# A minibinder on the strand and helix of an ATP-cone protein

The starting design is a 72-residue minibinder that pairs its second β-strand with a strand of the target, an ATP-cone domain-containing protein from Nitrososphaerota, and rests its sheet against a neighbouring helix. Every structure and binding verdict here comes from computation rather than experiment.

Target: MAGKGRIVQRRKIVVDKKALVLARQAARRQPRITFYSPLSSLVLNYLKNVTPRFSISDEVSRIVESELARRYPELVSAARRSLRLS

Starting design: DNLEIFVFLEDSDDRITIITVEIPVSSDDGSYRVDYEGNDLRISARRSGDSYEVDVRLSGSDYDVDYEVRIN

In silico complex, binder last:
Amino acid sequence: MAGKGRIVQRRKIVVDKKALVLARQAARRQPRITFYSPLSSLVLNYLKNVTPRFSISDEVSRIVESELARRYPELVSAARRSLRLS
Amino acid sequence: DNLEIFVFLEDSDDRITIITVEIPVSSDDGSYRVDYEGNDLRISARRSGDSYEVDVRLSGSDYDVDYEVRIN
């Protein structure tokens, strides 16, 4: 190895088109996702109480999307593309 | 930091195949080449000022090739 100037990592995954279309339709019909978590609610409400202009919705959205992109980068990329191609 | 390139290959009515390559943002350029079902897939990126010039080609194929670029 003469250095790292052109290091390339390759992954390959396959996404089901029909499943992706159905998911897009569901997300557009109902973009709101609900869940049960007293711990999350406590922490997020504390942050809202002590932070001017804090948005619980924006914070949850940022955290979840960041973790989805970490766990499923190709699927998140495909989802972003699918939402653009409506 | 790495430059991620997601190459979308729509090679059937039922599937999208996604090939991902990563190129360090500290590099002046980077390239990747792989055989994809008998076709030559070439991916290259070159730093140009504050941006990247990305070229994705699939030779020997009728497939349309699409891609997305992200800095990770």
């Amino acid at each position: 190895m003469a250095g790292k100037g052109r290091i390339v990592q390759r992954r390959k995954i396959v996404v089901d088109k029909k499943a992706l279309v159905l998911a897009r339709q569901a997300a557009r019909r109902q973009p709101r996702i609900t869940f049960y978590s007293p711990l999350s609610s406590l922490v997020l409400n504390y942050l809202k109480n002590v932070t001017p202009r804090f948005s619980i919705s924006d914070e949850v959205s940022r955290i979840v999307e960041s973790e989805l992109a970490r766990r499923y980068p190709e699927l998140v990329s495909a989802a972003r593309r699918s939402l653009r191609l409506s | 930091d790495n430059l991620e390139i997601f190459v979308f290959l729509e090679d059937s009515d039922d599937r999208i195949t996604i090939i991902t390559v990563e190129i360090p943002v500290s590099s002046d350029d980077g390239s990747y080449r792989v055989d994809y079902e008998g076709n030559d897939l070439r991916i290259s990126a070159r730093r140009s000022g504050d941006s990247y010039e990305v070229d994705v080609r699939l030779s020997g194929s009728d497939y349309d090739v699409d891609y997305e670029v992200r800095i990770n």

Binder residues D14, I16, I18, T20 and E22 form backbone hydrogen bonds along the target strand. F6 and F8 lie against the helix around target S77, while E10, D66 and E68 form salt bridges with its arginines. Below, residues belong to the binder unless assigned to the target. Each mutant is built on, and compared with, the best design so far, called the template.

## 1. Positions 16, 18 and 70

Mutant I16→L/I18→M/R70→I registers a steep fall in predicted affinity. No reliable complex emerges. In the template, I16 and I18 pair with target V15 and I13, so losing two β-branched residues may weaken the pairing strand, although R70 changes too.

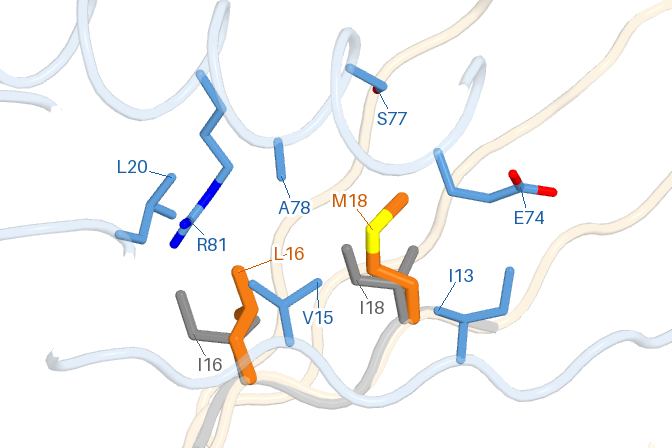
I18→M and I16→L near target I13, V15 and E74, with old side chains gray, new ones orange and target residues blue. Each close-up shows one of several predicted models, with close polar atoms joined by dashes; only those that persist from model to model count as bonds in the text.

## 2. Positions 23, 68 and 70

If I23→V/E68→R/R70→A is introduced, the predicted verdict is little change. R68 gives up the salt bridge to target R84 and lies against target R80 and R81. A70 removes a positive charge beside target R80, and V23 settles against target I7. Gains and losses may cancel.

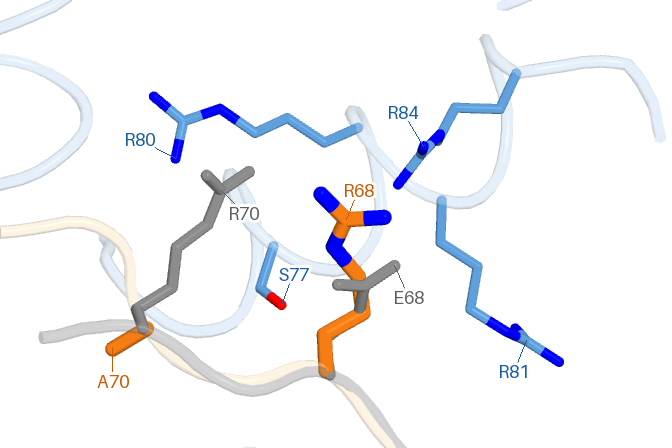
E68→R and R70→A beside target R80, R81 and R84.

## 3. Positions 27, 29 and 68

S27→D/D29→E/E68→D is a probable wash in the model. The shorter D68 still reaches target R84. Positions 27 and 29, which only grazed the target's N-terminal loop, form no lasting contact. The starting design remains the template.

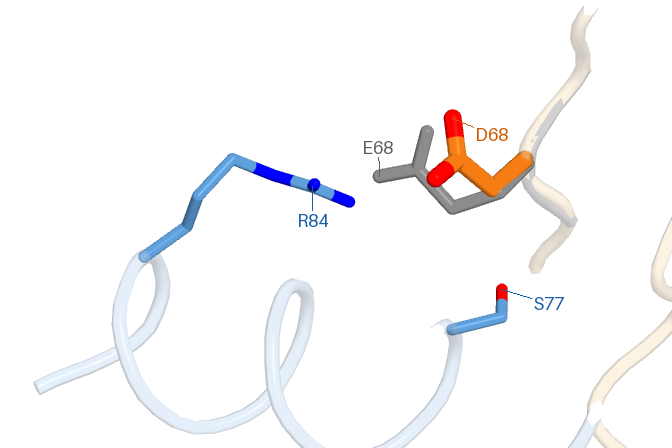
E68→D with target S77 and R84.

## 4. Positions 8, 19, 21 and 29

In this binder, F8→Y/I19→L/V21→F/D29→E boosts predicted binding. Y8 keeps the ring against target A78 and R81 and adds hydrogen bonds to target S77, including its backbone. L19 lies on target K12 instead of R10, and F21 covers target I7 and Q9 instead of V8. E29 makes no stable contact.

The strand pairing also shifts, and E22 now forms a salt bridge with target R10. The new hydroxyl and the larger ring at 21 are plausible contributors, but neither is tested alone. This mutant becomes the template.

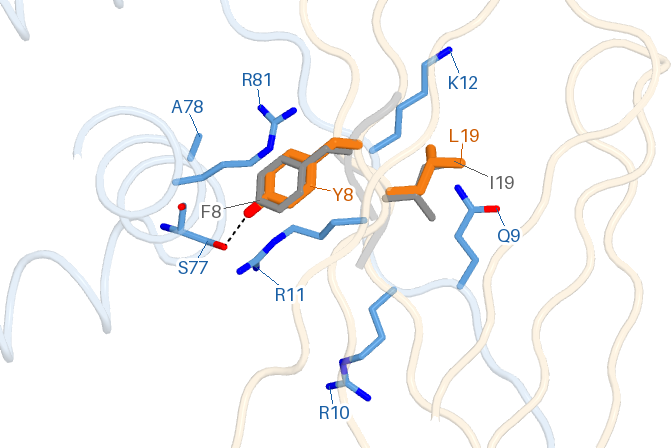
F8→Y and I19→L with target R10, K12, S77, A78 and R81.

## 5. Positions 20, 23 and 56

Overall, T20→R/I23→A/V56→A leaves predicted binding about where it was. R20 turns a hydrogen bond with target E74 into a salt bridge and reaches target P73. A23 still touches target I7, and position 56 stays off the interface. The two truncations could offset a gain from arginine, but the contacts do not settle this.

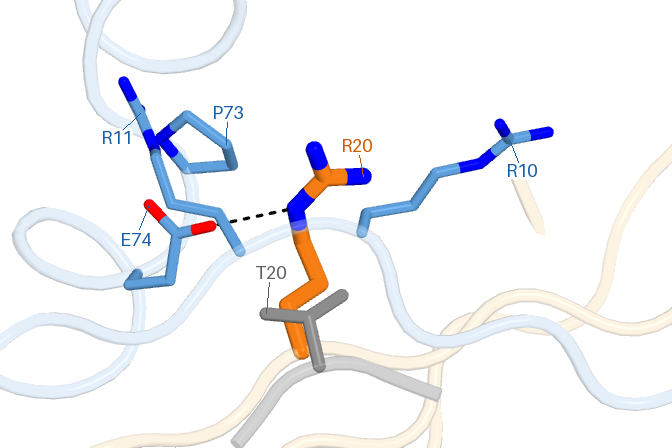
T20→R among target R10, R11, P73 and E74.

## 6. Positions 18, 20 and 34

Mutant I18→V/T20→R/V34→P registers essentially level in predicted affinity. V18 preserves the backbone pairing and adds side-chain contact with target I13. R20 again bridges to target E74, though close to the positive target R11. P34 only brushes the target, but proline lacks an amide hydrogen and may disturb the binder's third strand.

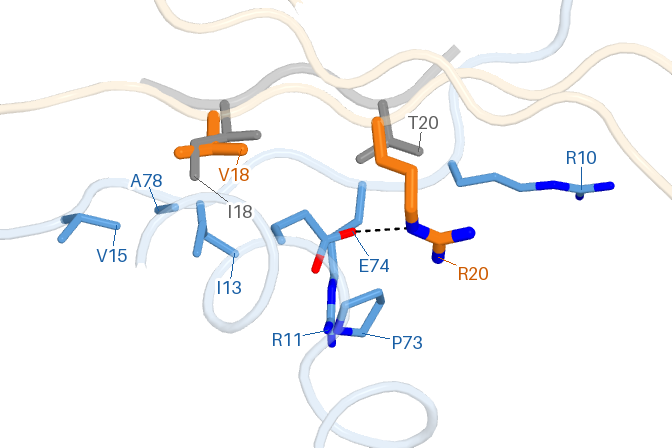
T20→R and I18→V near target R11, I13 and E74.

## 7. Positions 14, 18 and 34

If D14→G/I18→V/V34→P is introduced, the predicted verdict is severe impairment. G14 keeps its backbone bond to target K17 but loses the salt bridge to target K18, while V18 sits as before. Glycine and proline together may loosen the sheet, here without R20 to compensate. The contacts alone hardly explain so large a drop.

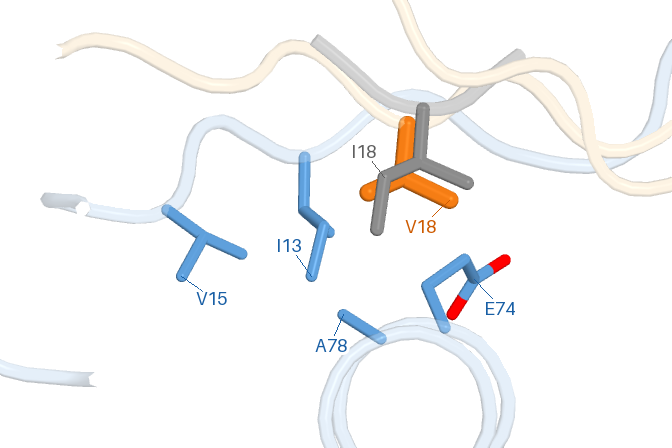
I18→V among target I13, V15, E74 and A78.

## 8. Positions 18, 68 and 70

I18→E/E68→Q/R70→D is a probable major impairment, with no dependable binding mode in the model. I18 rests against target E74 in the template, so glutamate would bring like charges together. Q68 also gives up the charge that pairs with target R84, and position 70 was only marginally in contact.

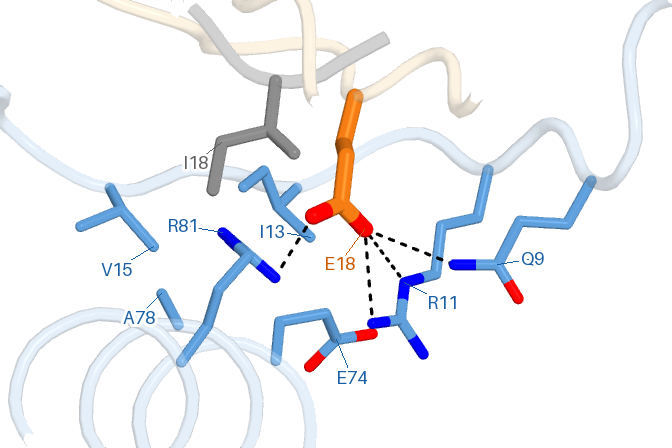
I18→E near target I13, V15 and E74.

## 9. Positions 20, 21, 22 and 37

In this binder, T20→V/F21→Q/E22→Q/E37→Q sharply reduces predicted binding. The partners cannot be placed together with confidence. The replacements remove the hydroxyl that bonds to target E74, the ring on target I7, and the charges paired with target R10 and K12. Their separate costs are unknown.

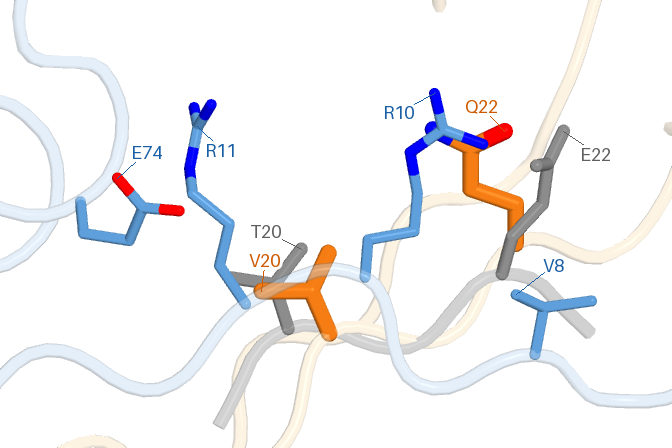
T20→V and E22→Q near target R10 and E74, with the mutant laid onto the template's pose.

## 10. Positions 6, 20 and 22

Overall, F6→W/T20→Q/E22→T pushes predicted binding far downward. The modelled arrangement is uncertain. Tryptophan may be too bulky where F6 meets target P73, E74 and S77, and threonine cannot replace the salt bridge from E22 to target R10. Q20 also alters a contact with target E74.

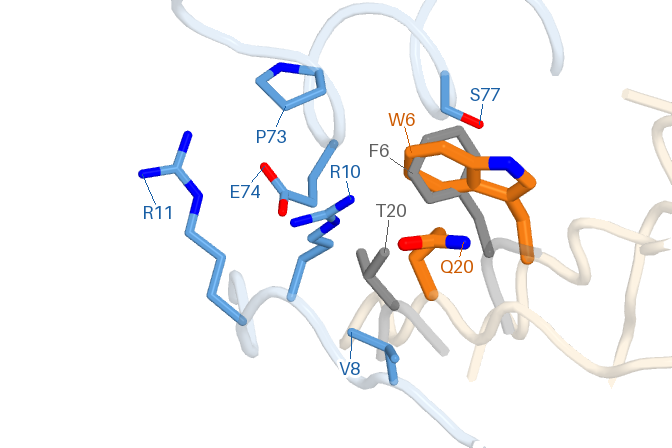
T20→Q and F6→W near target P73, E74 and S77.

## 11. Positions 14, 18 and 20

Mutant D14→G/I18→V/T20→R registers a rise in predicted affinity. G14 retains the backbone bond to target K17, V18 touches target I13 and E74, and R20 links the target's strand and helix while forming its salt bridge with E74.

Mutant 7 differs only in carrying T20 and P34, so having arginine at 20, keeping valine at 34, or both, accounts for the contrast. The present mutant becomes the template.

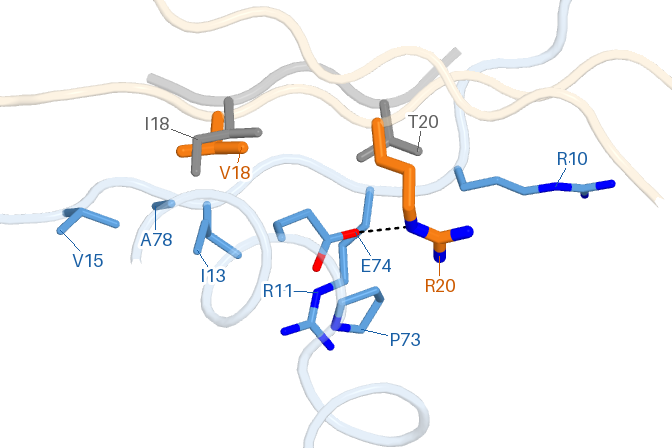
T20→R and I18→V with target R10, I13, P73 and E74.

## 12. Positions 22, 30, 32 and 44

If E22→D/G30→I/Y32→M/S44→G is introduced, the predicted verdict is heavy impairment. D22 loses the salt bridge to target R10, and its backbone pairs with target Q9 instead of V8. M32 loses the hydrogen bond to target Q9, while F21 and I23 leave target I7. Positions 30 and 44 make little contact. The pattern suggests slipped strand pairing, perhaps because aspartate is too short.

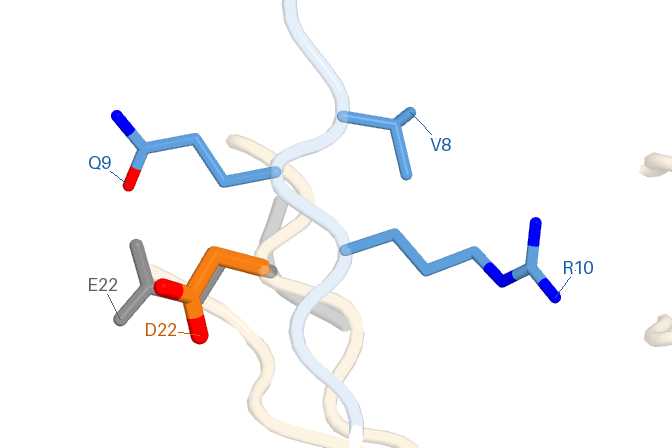
E22→D beside target V8, Q9 and R10.

## 13. Positions 1, 32 and 68

D1→N/Y32→T/E68→D is a probable improvement in the model. N1 stays off the interface, T32 keeps target I7 but gives up target Q9, and D68 retains the salt bridge to target R84. These contacts do not explain the gain, though threonine generally suits a strand. All three replacements enter the template.

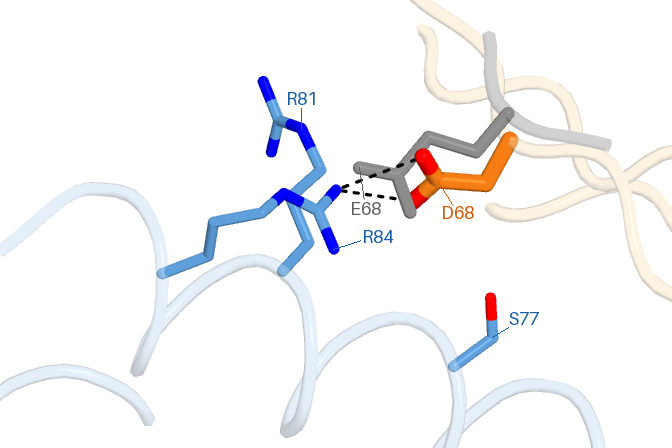
E68→D with target S77, R81 and R84.

## 14. Positions 19, 20 and 32

In this binder, L19→Q/R20→N/T32→W greatly reduces predicted binding. N20 loses the salt bridge to target E74, the contact with target P73 and the backbone bond to target R11. Q19 gains hydrogen bonds to the target backbone and W32 reaches target G5, but these apparently do not compensate. E29 also loses a backbone bond it has acquired with target G5.

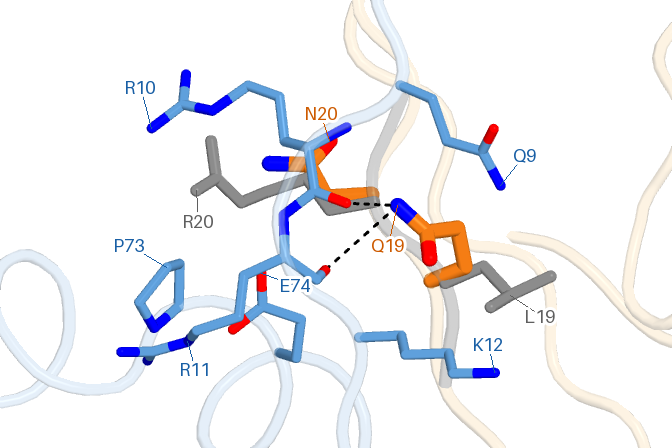
R20→N and L19→Q near target R10, R11, K12 and E74.

## 15. Positions 18, 20, 27 and 70

Overall, V18→L/R20→N/S27→Y/R70→N pushes predicted binding steeply downward. L18 trades side-chain contact with target I13 for A78, and N20 offers target E74 only a hydrogen bond. Y27 spreads over target G3 to G5, and N70 withdraws from target R80. Both N20 mutants fall heavily, which suggests that the reach and charge of R20 matter in this template.

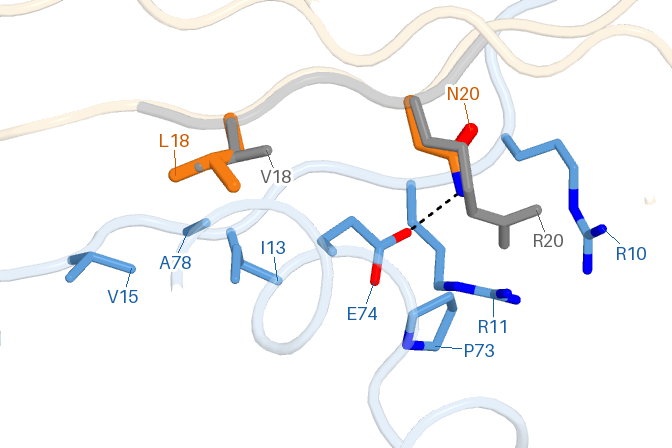
R20→N and V18→L near target I13, E74 and A78.

## 16. Positions 29, 30 and 43

Mutant E29→T/G30→V/I43→V registers a fall in predicted affinity. T29 loses both the contact with target K4 and the backbone bond to target G5. V30 now lies against target G5 and I7, and may displace that loop. Position 43 remains peripheral.

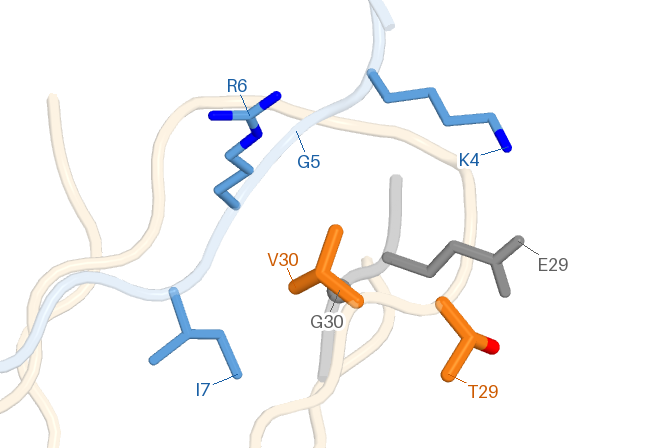
G30→V and E29→T beside target K4, G5 and I7.

## 17. Positions 8, 20 and 24

If Y8→G/R20→K/P24→V is introduced, the predicted verdict is severe impairment. No trustworthy complex results. Glycine removes the ring and hydroxyl that engage target S77, a likely cost. K20 keeps the positive charge and P24 only skimmed target R6, but neither replacement can be judged separately.

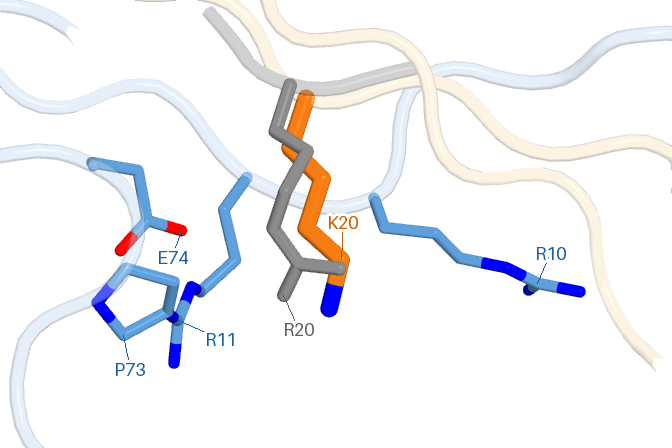
R20→K among target R10, R11, P73 and E74.

## The resulting design

Mutant 13 is the best overall, with a confidently modelled interface and far better predicted binding than the start. It combines the replacements of mutants 4, 11 and 13.

Final design: NNLEIFVYLEDSDGRITVLRFEIPVSSDEGSTRVDYEGNDLRISARRSGDSYEVDVRLSGSDYDVDYDVRIN

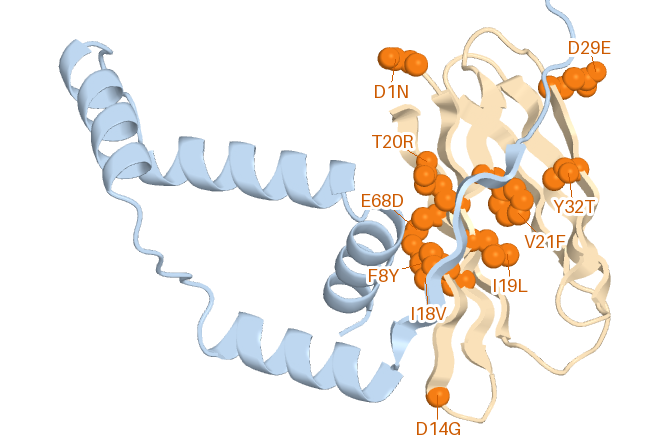
The final complex, with the target pale blue, the binder pale orange and side chains that differ from the start as orange spheres.

## What this target wants

The predictions favor an unbroken binder strand from position 14 to 22, paired with the target backbone between V8 and K17. Along it, they favor β-branched hydrophobic residues at 16 and 18, arginine at 20 for target E74, an aromatic ring at 21 over target I7, and glutamate at 22 for target R10.

Against the helix, the favored residues are phenylalanine at 6, tyrosine at 8 for target S77, and acids at 66 and 68 for target R81 and R84, although the charge at 68 appears negotiable. E29 with glycine at 30 suits the target's N-terminal loop.

The predictions argue against an acid at 18, asparagine at 20, a shortened or neutral side chain at 22, loss of the ring at 8, and probably proline at 34. All these preferences are inferred from replacements made in groups.